A surface that mixes methionines and tyrosines with carboxylates, amides and exposed backbone poses an awkward chemical problem: a binder has to cover the greasy parts without leaving buried polar groups unpaired. Such a site spanned a helix, a strand and the neighbouring loops of a transporter-associated domain-containing protein from Vibrio, and the binder was an antibody Fv.

Target sequence: MRVDIAGRLLGDFFLEAKVAIADIGLYYGLDISDYPENMTLEMLVYQQVGDQPEQGDSFYWQGLTWVVARVRDWRVQLVGLKLPMN

Starting antibody: VH: EVQLVQSGAEVKKPGASVKVSCKASGYNITRSEVHWVRQAPGQGLEWIGGILPGFSDTKYRQKFQGRVTMTADTSTSTVYMELSSLRSEDTAVYYCARELVIKKEHGGVKMFDVWGQGTLVTVSS VL: DVQVTQSPSSLSASVGDRVTITCRSSQSLIDQAGINMLSWYLHKPGKAPQLLIYEASTRASGVPDRFSGSGSGTDFTLTISSLQPEDFATYYCMQTLKYPYTFGQGTKVEIK

Structure prediction before any mutation:
């Protein structure tokens, strides 16, 4: 849905970074067995790309591509999810 | 300059608890994990666990689950590790270390780039 | 859990010798982006461990050129091309691909 200034696709679906991974795991087939129930997408971003994420930063997790879609007040606000093309 | 400064040596009896502090300076601790590693006499390095201080997210090695608690006070830039029900085999030097994540094209690479000076904990009758 | 095993456990060498230490992982340490999650540390008694190499082969800032890392996946090597007096220490590899993070058992490099 959202794209950056240059019109690049930042995700097929967008999730607020405060969402707990446990709350969305069933919808996206995530294996969260090794993660705390209260772990959010924001925390995952910091674990995966470090303490200073920027819009457009991406990482692979659980067979999916995750993209930092919006940063406000130096906190991750929105995370894009890109589904596999196949 | 990034530094981690730990609390001083402790002598404890079996069954007691110990709480070691690790004060960070030179960086914002909220989004960088701090990990704890120990070395018992004659042994190698052993990972205990880690914490993401701004969110109090913790991971512990299974053998320590139920005996270790890691906490953080971001207002003082200090991370704590508390180990309870101490045994003689818990005698070791305990280190805190910062995990640095260096961004790559996708994701990032992780390593312990800065370490505290170590805290000797001695457990004896 | 990912197990990491070093070889040898100890070695004796002279100043100027070439030293090679190996690290083998029970599973590949390459993540989905192709990143090797393996680092090397130097540890001397009474001092904190010191980062030498990360991402299998990248020297950390301030680490002398005589230290080099190589390998990928399950097999990794730390090489000291010409051993110096300050290099007598114990060396550890560590994997950061999956929790729990794990160290090799260490390789003690002693003066002959």
């Amino acid at each position: 849905m959202r794209v950056d200034i240059a019109g690049r696709l930042l995700g097929d679906f967008f999730l607020e970074a405060k969402v707990a991974i446990a709350d969305i795991g069933l919808y996206y087939g995530l294996d969260i067995s090794d993660y705390p129930e209260n772990m959010t997408l924001e925390m995952l971003v910091y674990q995966q790309v470090g303490d200073q994420p920027e819009q457009g930063d991406s990482f692979y997790w659980q067979g999916l591509t995750w993209v930092v879609a919006r940063v406000r007040d130096w906190r991750v606000q929105l995370v894009g999810l890109k589904l596999p093309m196949n | 300059e990034v530094q981690l400064v730990q609390s001083g040596a402790e002598v404890k009896k079996p069954g007691a608890s110990v709480k070691v502090s690790c004060k960070a300076s030179g960086y914002n601790i909220t989004r960088s994990e701090v990990h704890w590693v120990r070395q018992a006499p004659g042994q190698g390095l052993e990972w205990i666990g880690g914490i993401l201080p701004g969110f109090s997210d913790t991971k512990y090695r299974q053998k320590f689950q139920g005996r270790v608690t890691m906490t953080a006070d971001t207002s003082t830039s200090t991370v704590y590790m508390e180990l309870s029900s101490l045994r003689s085999e818990d005698t070791a030097v305990y280190y805190c270390a910062r995990e640095l994540v260096i961004k790559k094209e996708h994701g990032g690479v992780k390593m312990f780039d800065v370490w505290g000076q170590g805290t000797l904990v001695t457990v004896s009758s | 859990d990912v197990q990491v095993t070093q070889s040898p456990s100890s070695l004796s060498a002279s100043v100027g010798d070439r030293v090679t230490i190996t690290c083998r992982s029970s599973q590949s340490l390459i993540d989905q982006a192709g990143i090797n999650m393996l680092s090397w540390y130097l540890h001397k008694p009474g001092k904190a461990p010191q980062l030498l190499i990360y991402e299998a082969s990248t020297r950390a800032s301030g680490v002398p050129d005589r230290f080099s890392g190589s390998g990928s996946g399950t097999d990794f090597t730390l090489t000291i091309s010409s051993l110096q007096p300050e290099d007598f220490a114990t060396y550890y590899c560590m994997q950061t691909l999956k929790y729990p993070y794990t160290f090799g058992q260490g390789t003690k490099v002693e003066i002959k």

Every structure and binding outcome here was predicted, and nothing was measured. H: and L: mark heavy- and light-chain residues, numbered sequentially along each chain, while unprefixed residues belong to the target.

In the starting model, CDR-H1 and CDR-H2 met the helix around M43, Y46 and Q47, CDR-H3 reached from the end of that helix to the strand at S58, and CDR-L1 lay against Y60. Each candidate was built from and compared with the baseline, meaning the best design so far.

The first candidate carried H:V101Y, and predicted affinity fell sharply. The CDR-H3 valine had rested against V49 and G50 at the end of the helix, whereas the tyrosine variant could not be placed reliably. A phenol ring probably needed more room than this spot offered.

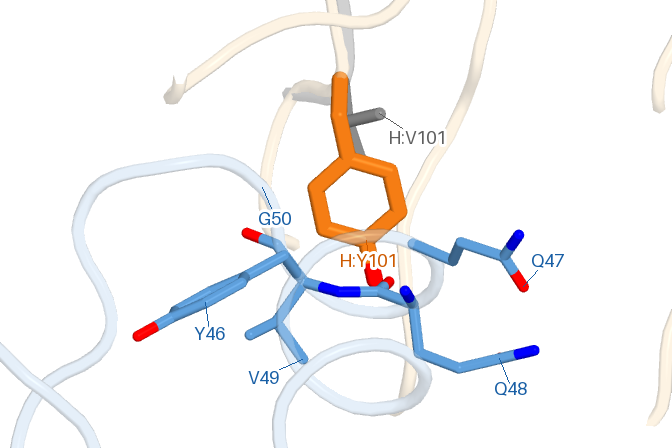
H:V101Y overlaid on the earlier pose near Q47, V49 and G50, with the old side chain gray, the new one orange and target residues blue. Dashes in these pictures mark polar contacts in a single prediction; some don't hold up in repeat predictions, and the text doesn't count them.

H:V101I together with L:Q32E outperformed the start in silico and became the baseline. Isoleucine kept valine's branched shape and its contacts with V49 and G50, while also reaching Q47. In CDR-L1, the glutamate stayed against Y60 and gained hydrogen bonds to the backbone of Q62 and G63, plausibly because a carboxylate is a good acceptor for backbone NH groups. Either substitution could have supplied the gain.

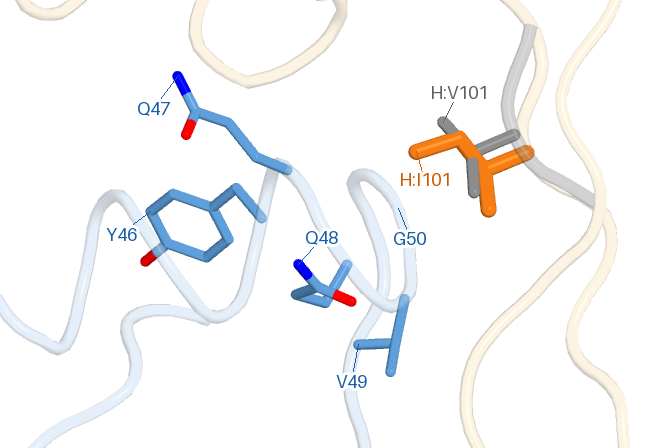
H:V101I beside target residues Y46 through G50.

Combining H:R31H, H:D57L and H:I101V was predicted to be strongly deleterious. In the baseline, H:R31 had lain against Y46, D51 and W74, H:D57 had touched M43 and hydrogen-bonded to Q47, and H:I101 had also reached Q47. With changes in all three heavy-chain loops and no trustworthy model of the complex, the cause could not be assigned.

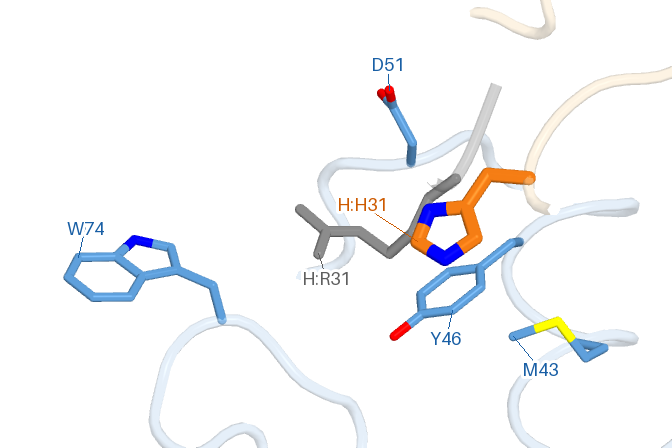
H:R31H with target residues M43, Y46, D51 and W74.

The single substitution H:G108A ranked far lower. This CDR-H3 glycine had formed a main-chain hydrogen bond with Q48, and the alanine variant had no well-defined binding mode. Alanine can make the same bond in principle, so its methyl group probably crowded the target or disfavored a backbone conformation open to glycine.

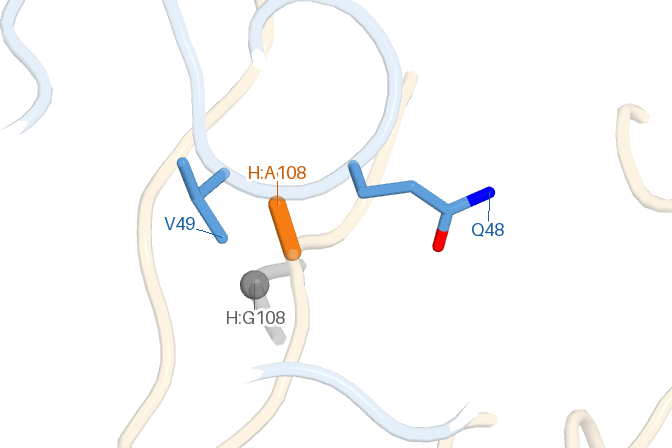
H:G108A next to target residues Q48 and V49.

H:R31V was predicted to be neutral and was not kept. Valine preserved the CDR-H1 packing against Y46, D51 and W74 but gave up arginine's hydrogen bonds to the backbone of D51 and W74. Those bonds apparently added little overall, as can happen when a flexible side chain must shed water and become ordered to form them.

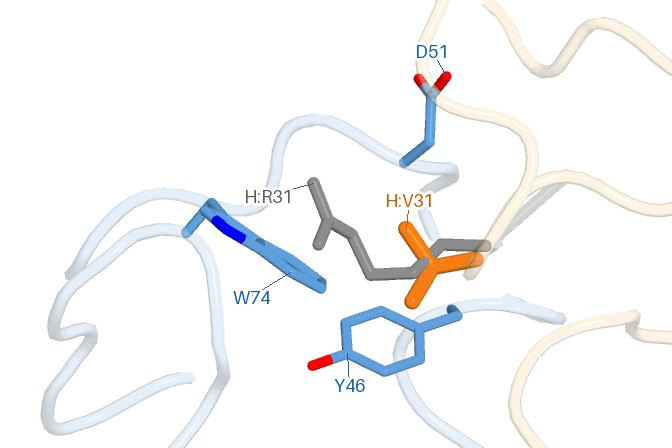
H:R31V among target residues Y46, D51 and W74.

With H:I101V and H:H106F, predicted affinity fell. Valine no longer reached Q47, and phenylalanine lay against S58 and Y60 without the hydrogen bonds that histidine had made to them. Elsewhere, H:S32 lost its hydrogen bond to D51, and H:R31 left W74 and sat near the like-charged R75. Both reduced packing and lost polar contacts may have contributed.

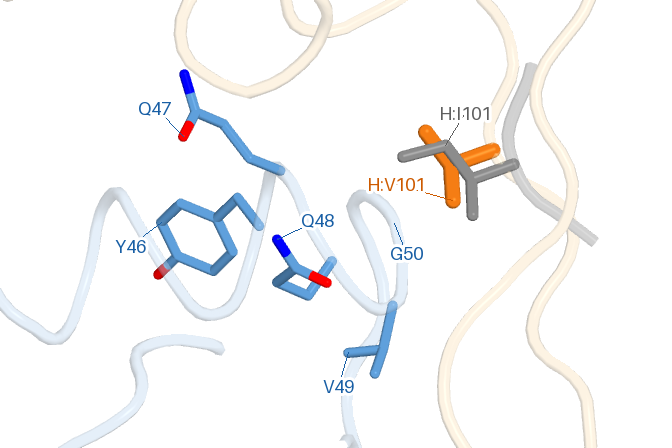
H:I101V with target residues Q47, V49 and G50.

H:K59R ranked about level with the baseline, so lysine stayed. A hydrogen bond from this CDR-H2 position to the backbone of D34 gave way to arginine packing against P36, which looked like an even trade at the rim of the site.

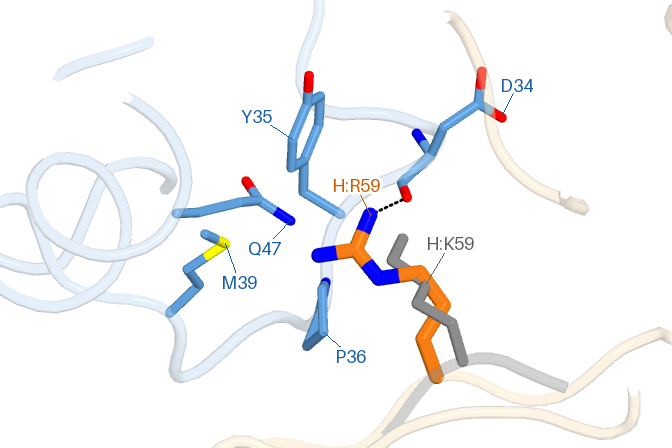
H:K59R near target residues D34, Y35 and P36.

A candidate bearing H:N28S, H:F55T and H:H106N underperformed badly in silico. H:N28 had only grazed D51, but H:F55 had covered E42, M43 and Y46, and H:H106 had bonded to S58 and Y60. No dependable complex emerged. Removing a broad aromatic face from the helix was a plausible cause, though it could not be separated from the other changes.

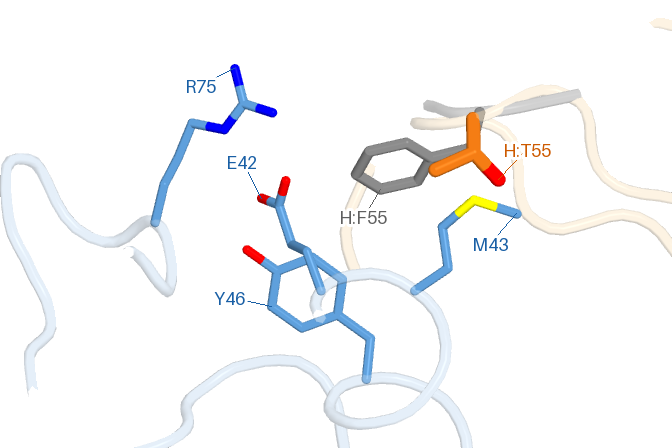
H:F55T overlaid on the earlier pose, with target residues E42, M43, Y46 and R75.

H:R31K, H:L52D and H:G107Q were jointly predicted to weaken binding greatly, and the antibody's placement became uncertain. Lysine kept the positive charge beside D51 and seemed the mildest change. Aspartate put a charge where leucine had covered the nonpolar M43, and glutamine added bulk where glycine had bonded to the main chain of S58. Either could have disrupted the interface.

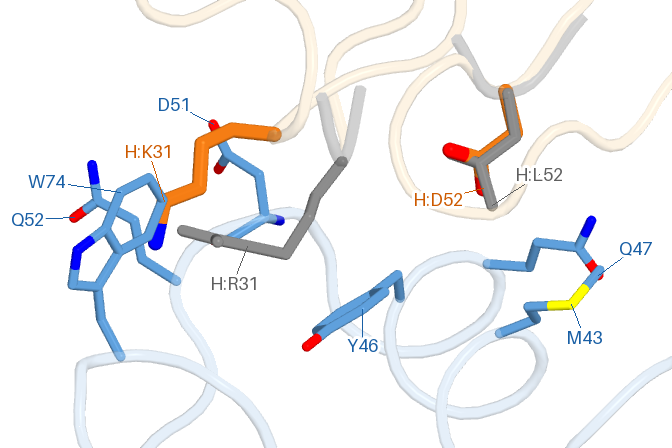
H:R31K and H:L52D overlaid on the earlier pose near target residues M43, Y46, D51 and W74.

H:D57L alone raised predicted affinity and was carried forward. Aspartate had touched M43 and hydrogen-bonded to Q47, while leucine surrendered that bond and spread across P36, M39 and M43. This proline and methionine patch probably suited a hydrocarbon better than a carboxylate, which is costly to remove from water. The same substitution had appeared in an earlier, poorly ranked triple, showing how a combination can conceal a useful change.

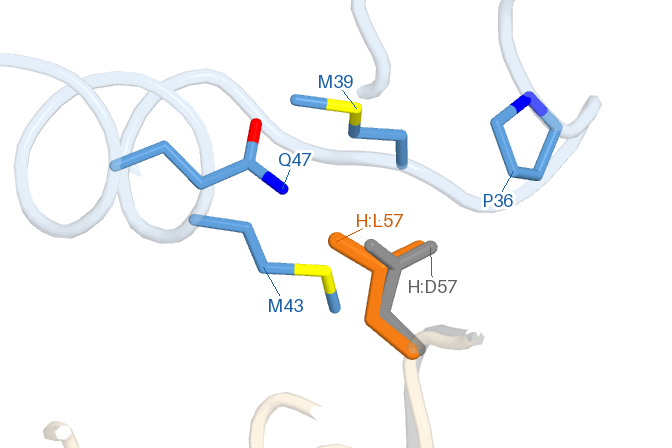
H:D57L with target residues P36, M39, M43 and Q47.

On this new baseline, H:I101V by itself ranked lower. Valine retained V49 and G50 but lost Q47, and the changes spread: H:L52 came away from M43, and H:S32 no longer bonded to D51. This reversal isolated the value of isoleucine, whose extra carbon seemed to fill a space too large for valine and too small for tyrosine.

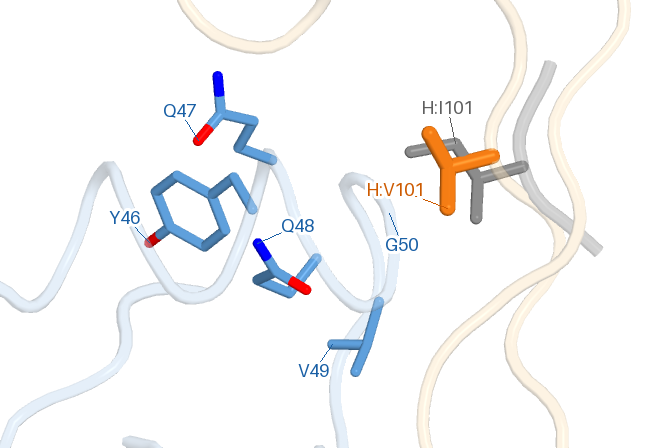
H:I101V alongside target residues Y46 through G50.

Predicted affinity dropped steeply with H:G107D. The glycine had paired with the backbone of S58, and no convincing arrangement was found for the variant. Since the candidate with glutamine here had also fared poorly, crowding or backbone strain was a simpler explanation than charge alone.

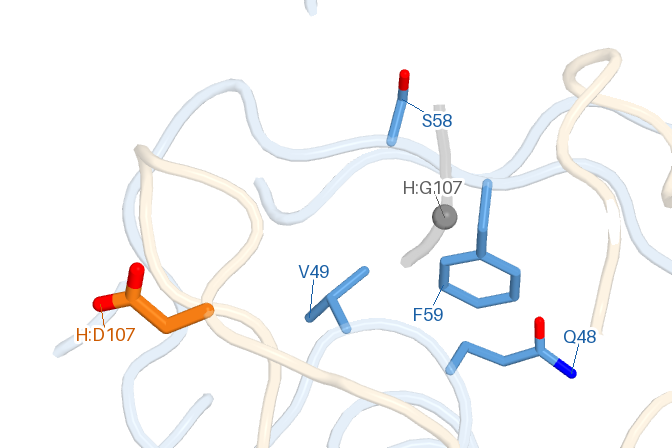
H:G107D overlaid on the earlier pose beside target residues Q48, V49, S58 and F59.

The combination of H:I101V, H:E105R and H:H106F was predicted to be highly deleterious. Valine again lost Q47, phenylalanine again lacked the hydrogen bonds to S58 and Y60, and H:F55 slipped off E42 and Y46. Arginine, like the glutamate before it, only brushed S58, so its direct contacts did not explain the size of the fall.

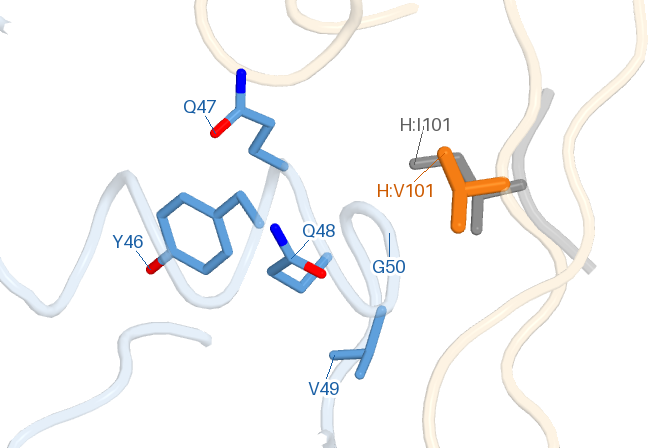
H:I101V near target residues Q47, V49 and G50.

H:E105Q left predicted affinity essentially unchanged and was not adopted. Both side chains made only glancing contact with S58, suggesting that the negative charge at this position mattered little.

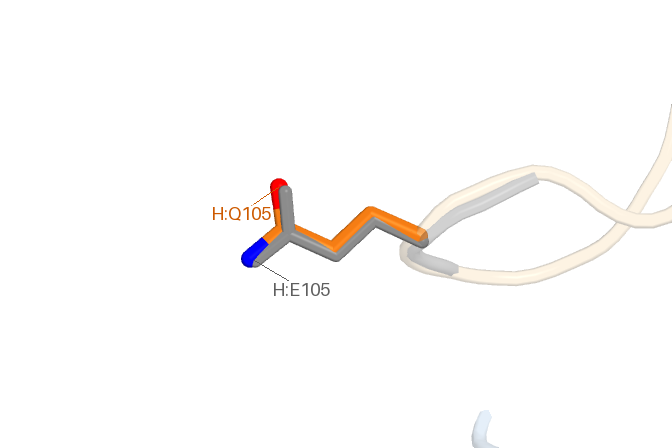
H:E105Q, with no target residue close enough to be drawn.

H:R31H, L:A33G and L:N36E together were predicted to strengthen binding, and all three entered the baseline. Histidine stayed against Y46 and D51 without arginine's bond to the D51 backbone, glycine largely withdrew from Y60, and neither L:N36 nor L:E36 had a consistent target contact. Meanwhile, L:E32 gained packing against W61 and a hydrogen bond to the Q62 backbone that the preceding baseline had lacked. Removing the alanine methyl may have let CDR-L1 settle closer, and a mostly neutral histidine may have suited the vicinity of R75, but no substitution was tested alone.

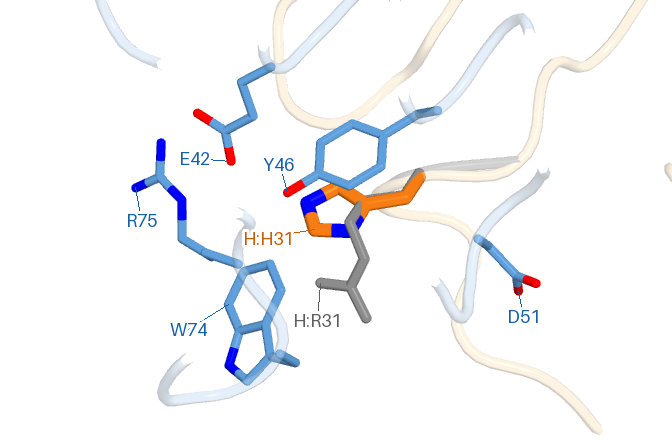
H:R31H among target residues Y46, D51, W74 and R75.

Pairing H:F55Y with L:G33T ranked far lower, with no reliable geometry for the complex. Tyrosine added a hydroxyl to the ring that had covered E42, M43 and Y46, and threonine placed a branched side chain beside Y60. A buried, unpaired hydroxyl or a crowded light-chain loop could each have been responsible.

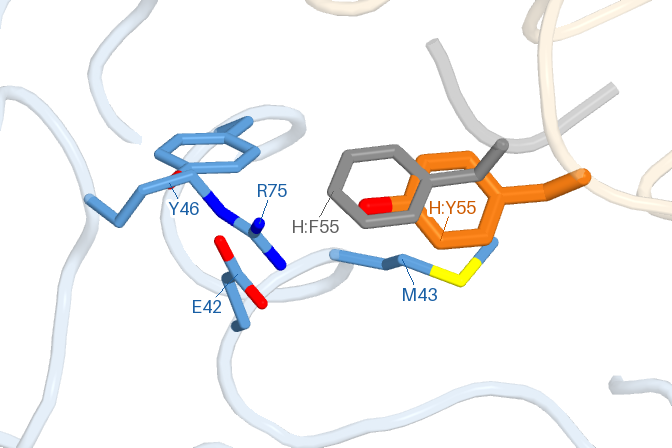
H:F55Y with target residues E42, M43, Y46 and R75.

H:S32G with H:L57Y underperformed by a wide margin in silico. Glycine lost serine's hydrogen bond to D51. Tyrosine still covered P36, M39 and M43, but H:E33 lost its bond to Q47, perhaps because the larger ring shifted the fit. A new bond from H:H31 to the D51 backbone evidently did not compensate.

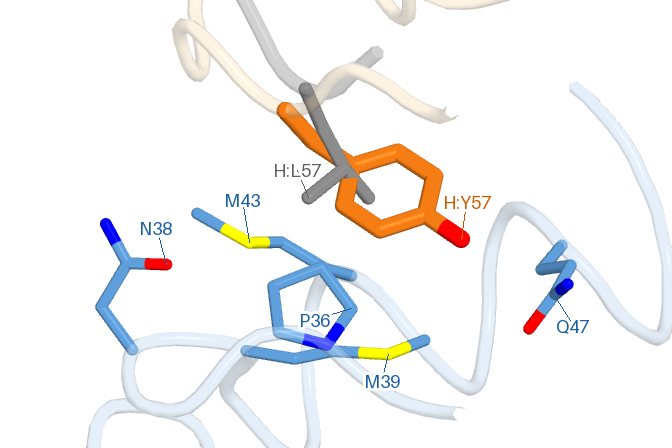
H:L57Y beside target residues P36, M39, M43 and Q47.

When H:S32G was combined with H:F55Y, predicted affinity fell a long way. The substitutions removed the hydroxyl that had bonded to D51 and added one to the ring facing the helix, leaving the binding mode unresolved. Each had now appeared in two poorly ranked pairs, which cast suspicion on both without isolating either.

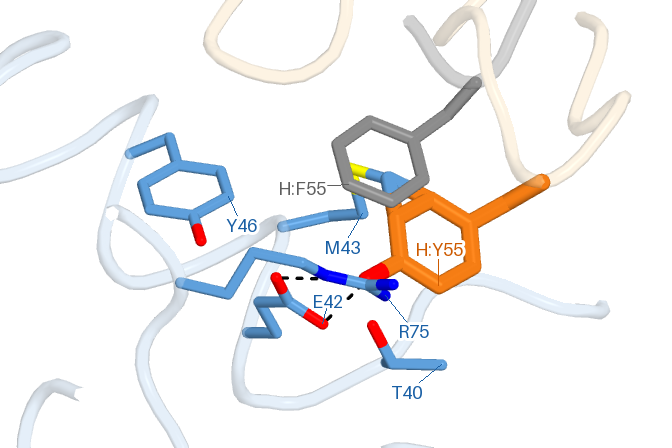
H:F55Y near target residues T40, E42, M43 and Y46.

The best design overall carried H:R31H, H:D57L, H:V101I, L:Q32E, L:A33G and L:N36E. It ranked far higher than the start, and its interface was predicted with moderate confidence.

Final antibody: VH: EVQLVQSGAEVKKPGASVKVSCKASGYNITHSEVHWVRQAPGQGLEWIGGILPGFSLTKYRQKFQGRVTMTADTSTSTVYMELSSLRSEDTAVYYCARELIIKKEHGGVKMFDVWGQGTLVTVSS VL: DVQVTQSPSSLSASVGDRVTITCRSSQSLIDEGGIEMLSWYLHKPGKAPQLLIYEASTRASGVPDRFSGSGSGTDFTLTISSLQPEDFATYYCMQTLKYPYTFGQGTKVEIK

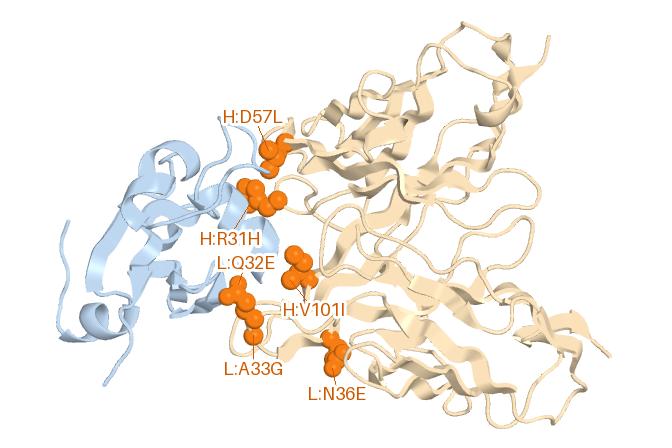
The final complex, with the target pale blue, the antibody pale orange and side chains that differ from the start as orange spheres.

For this target, the predictions favored closely fitted nonpolar side chains along the helix and its adjoining loops. The clearest evidence supported H:L57 on P36, M39 and M43, and H:I101 against Q47, V49 and G50. H:L52 and H:F55 completed the cover over M43, although they were only altered in combinations.

Around that core, the favored models kept polar partners: H:S32 for D51, H:E33 and H:K110 for Q47, H:H106 for S58 and Y60, and L:E32 for the backbone of Q62 and G63, with a small residue beside it. H:K103 formed salt bridges with target residues E54 and D57, but was never varied. There was more latitude at H:31, H:59 and H:105.

The predictions argued against adding side chains at H:G107 or H:G108, where the loop met the target backbone directly, and against either shrinking H:I101 or enlarging it to tyrosine. More tentatively, they disfavored a charge at H:L52, tyrosine at H:F55 or H:L57, and the loss of hydrogen bonding at H:S32 or H:H106.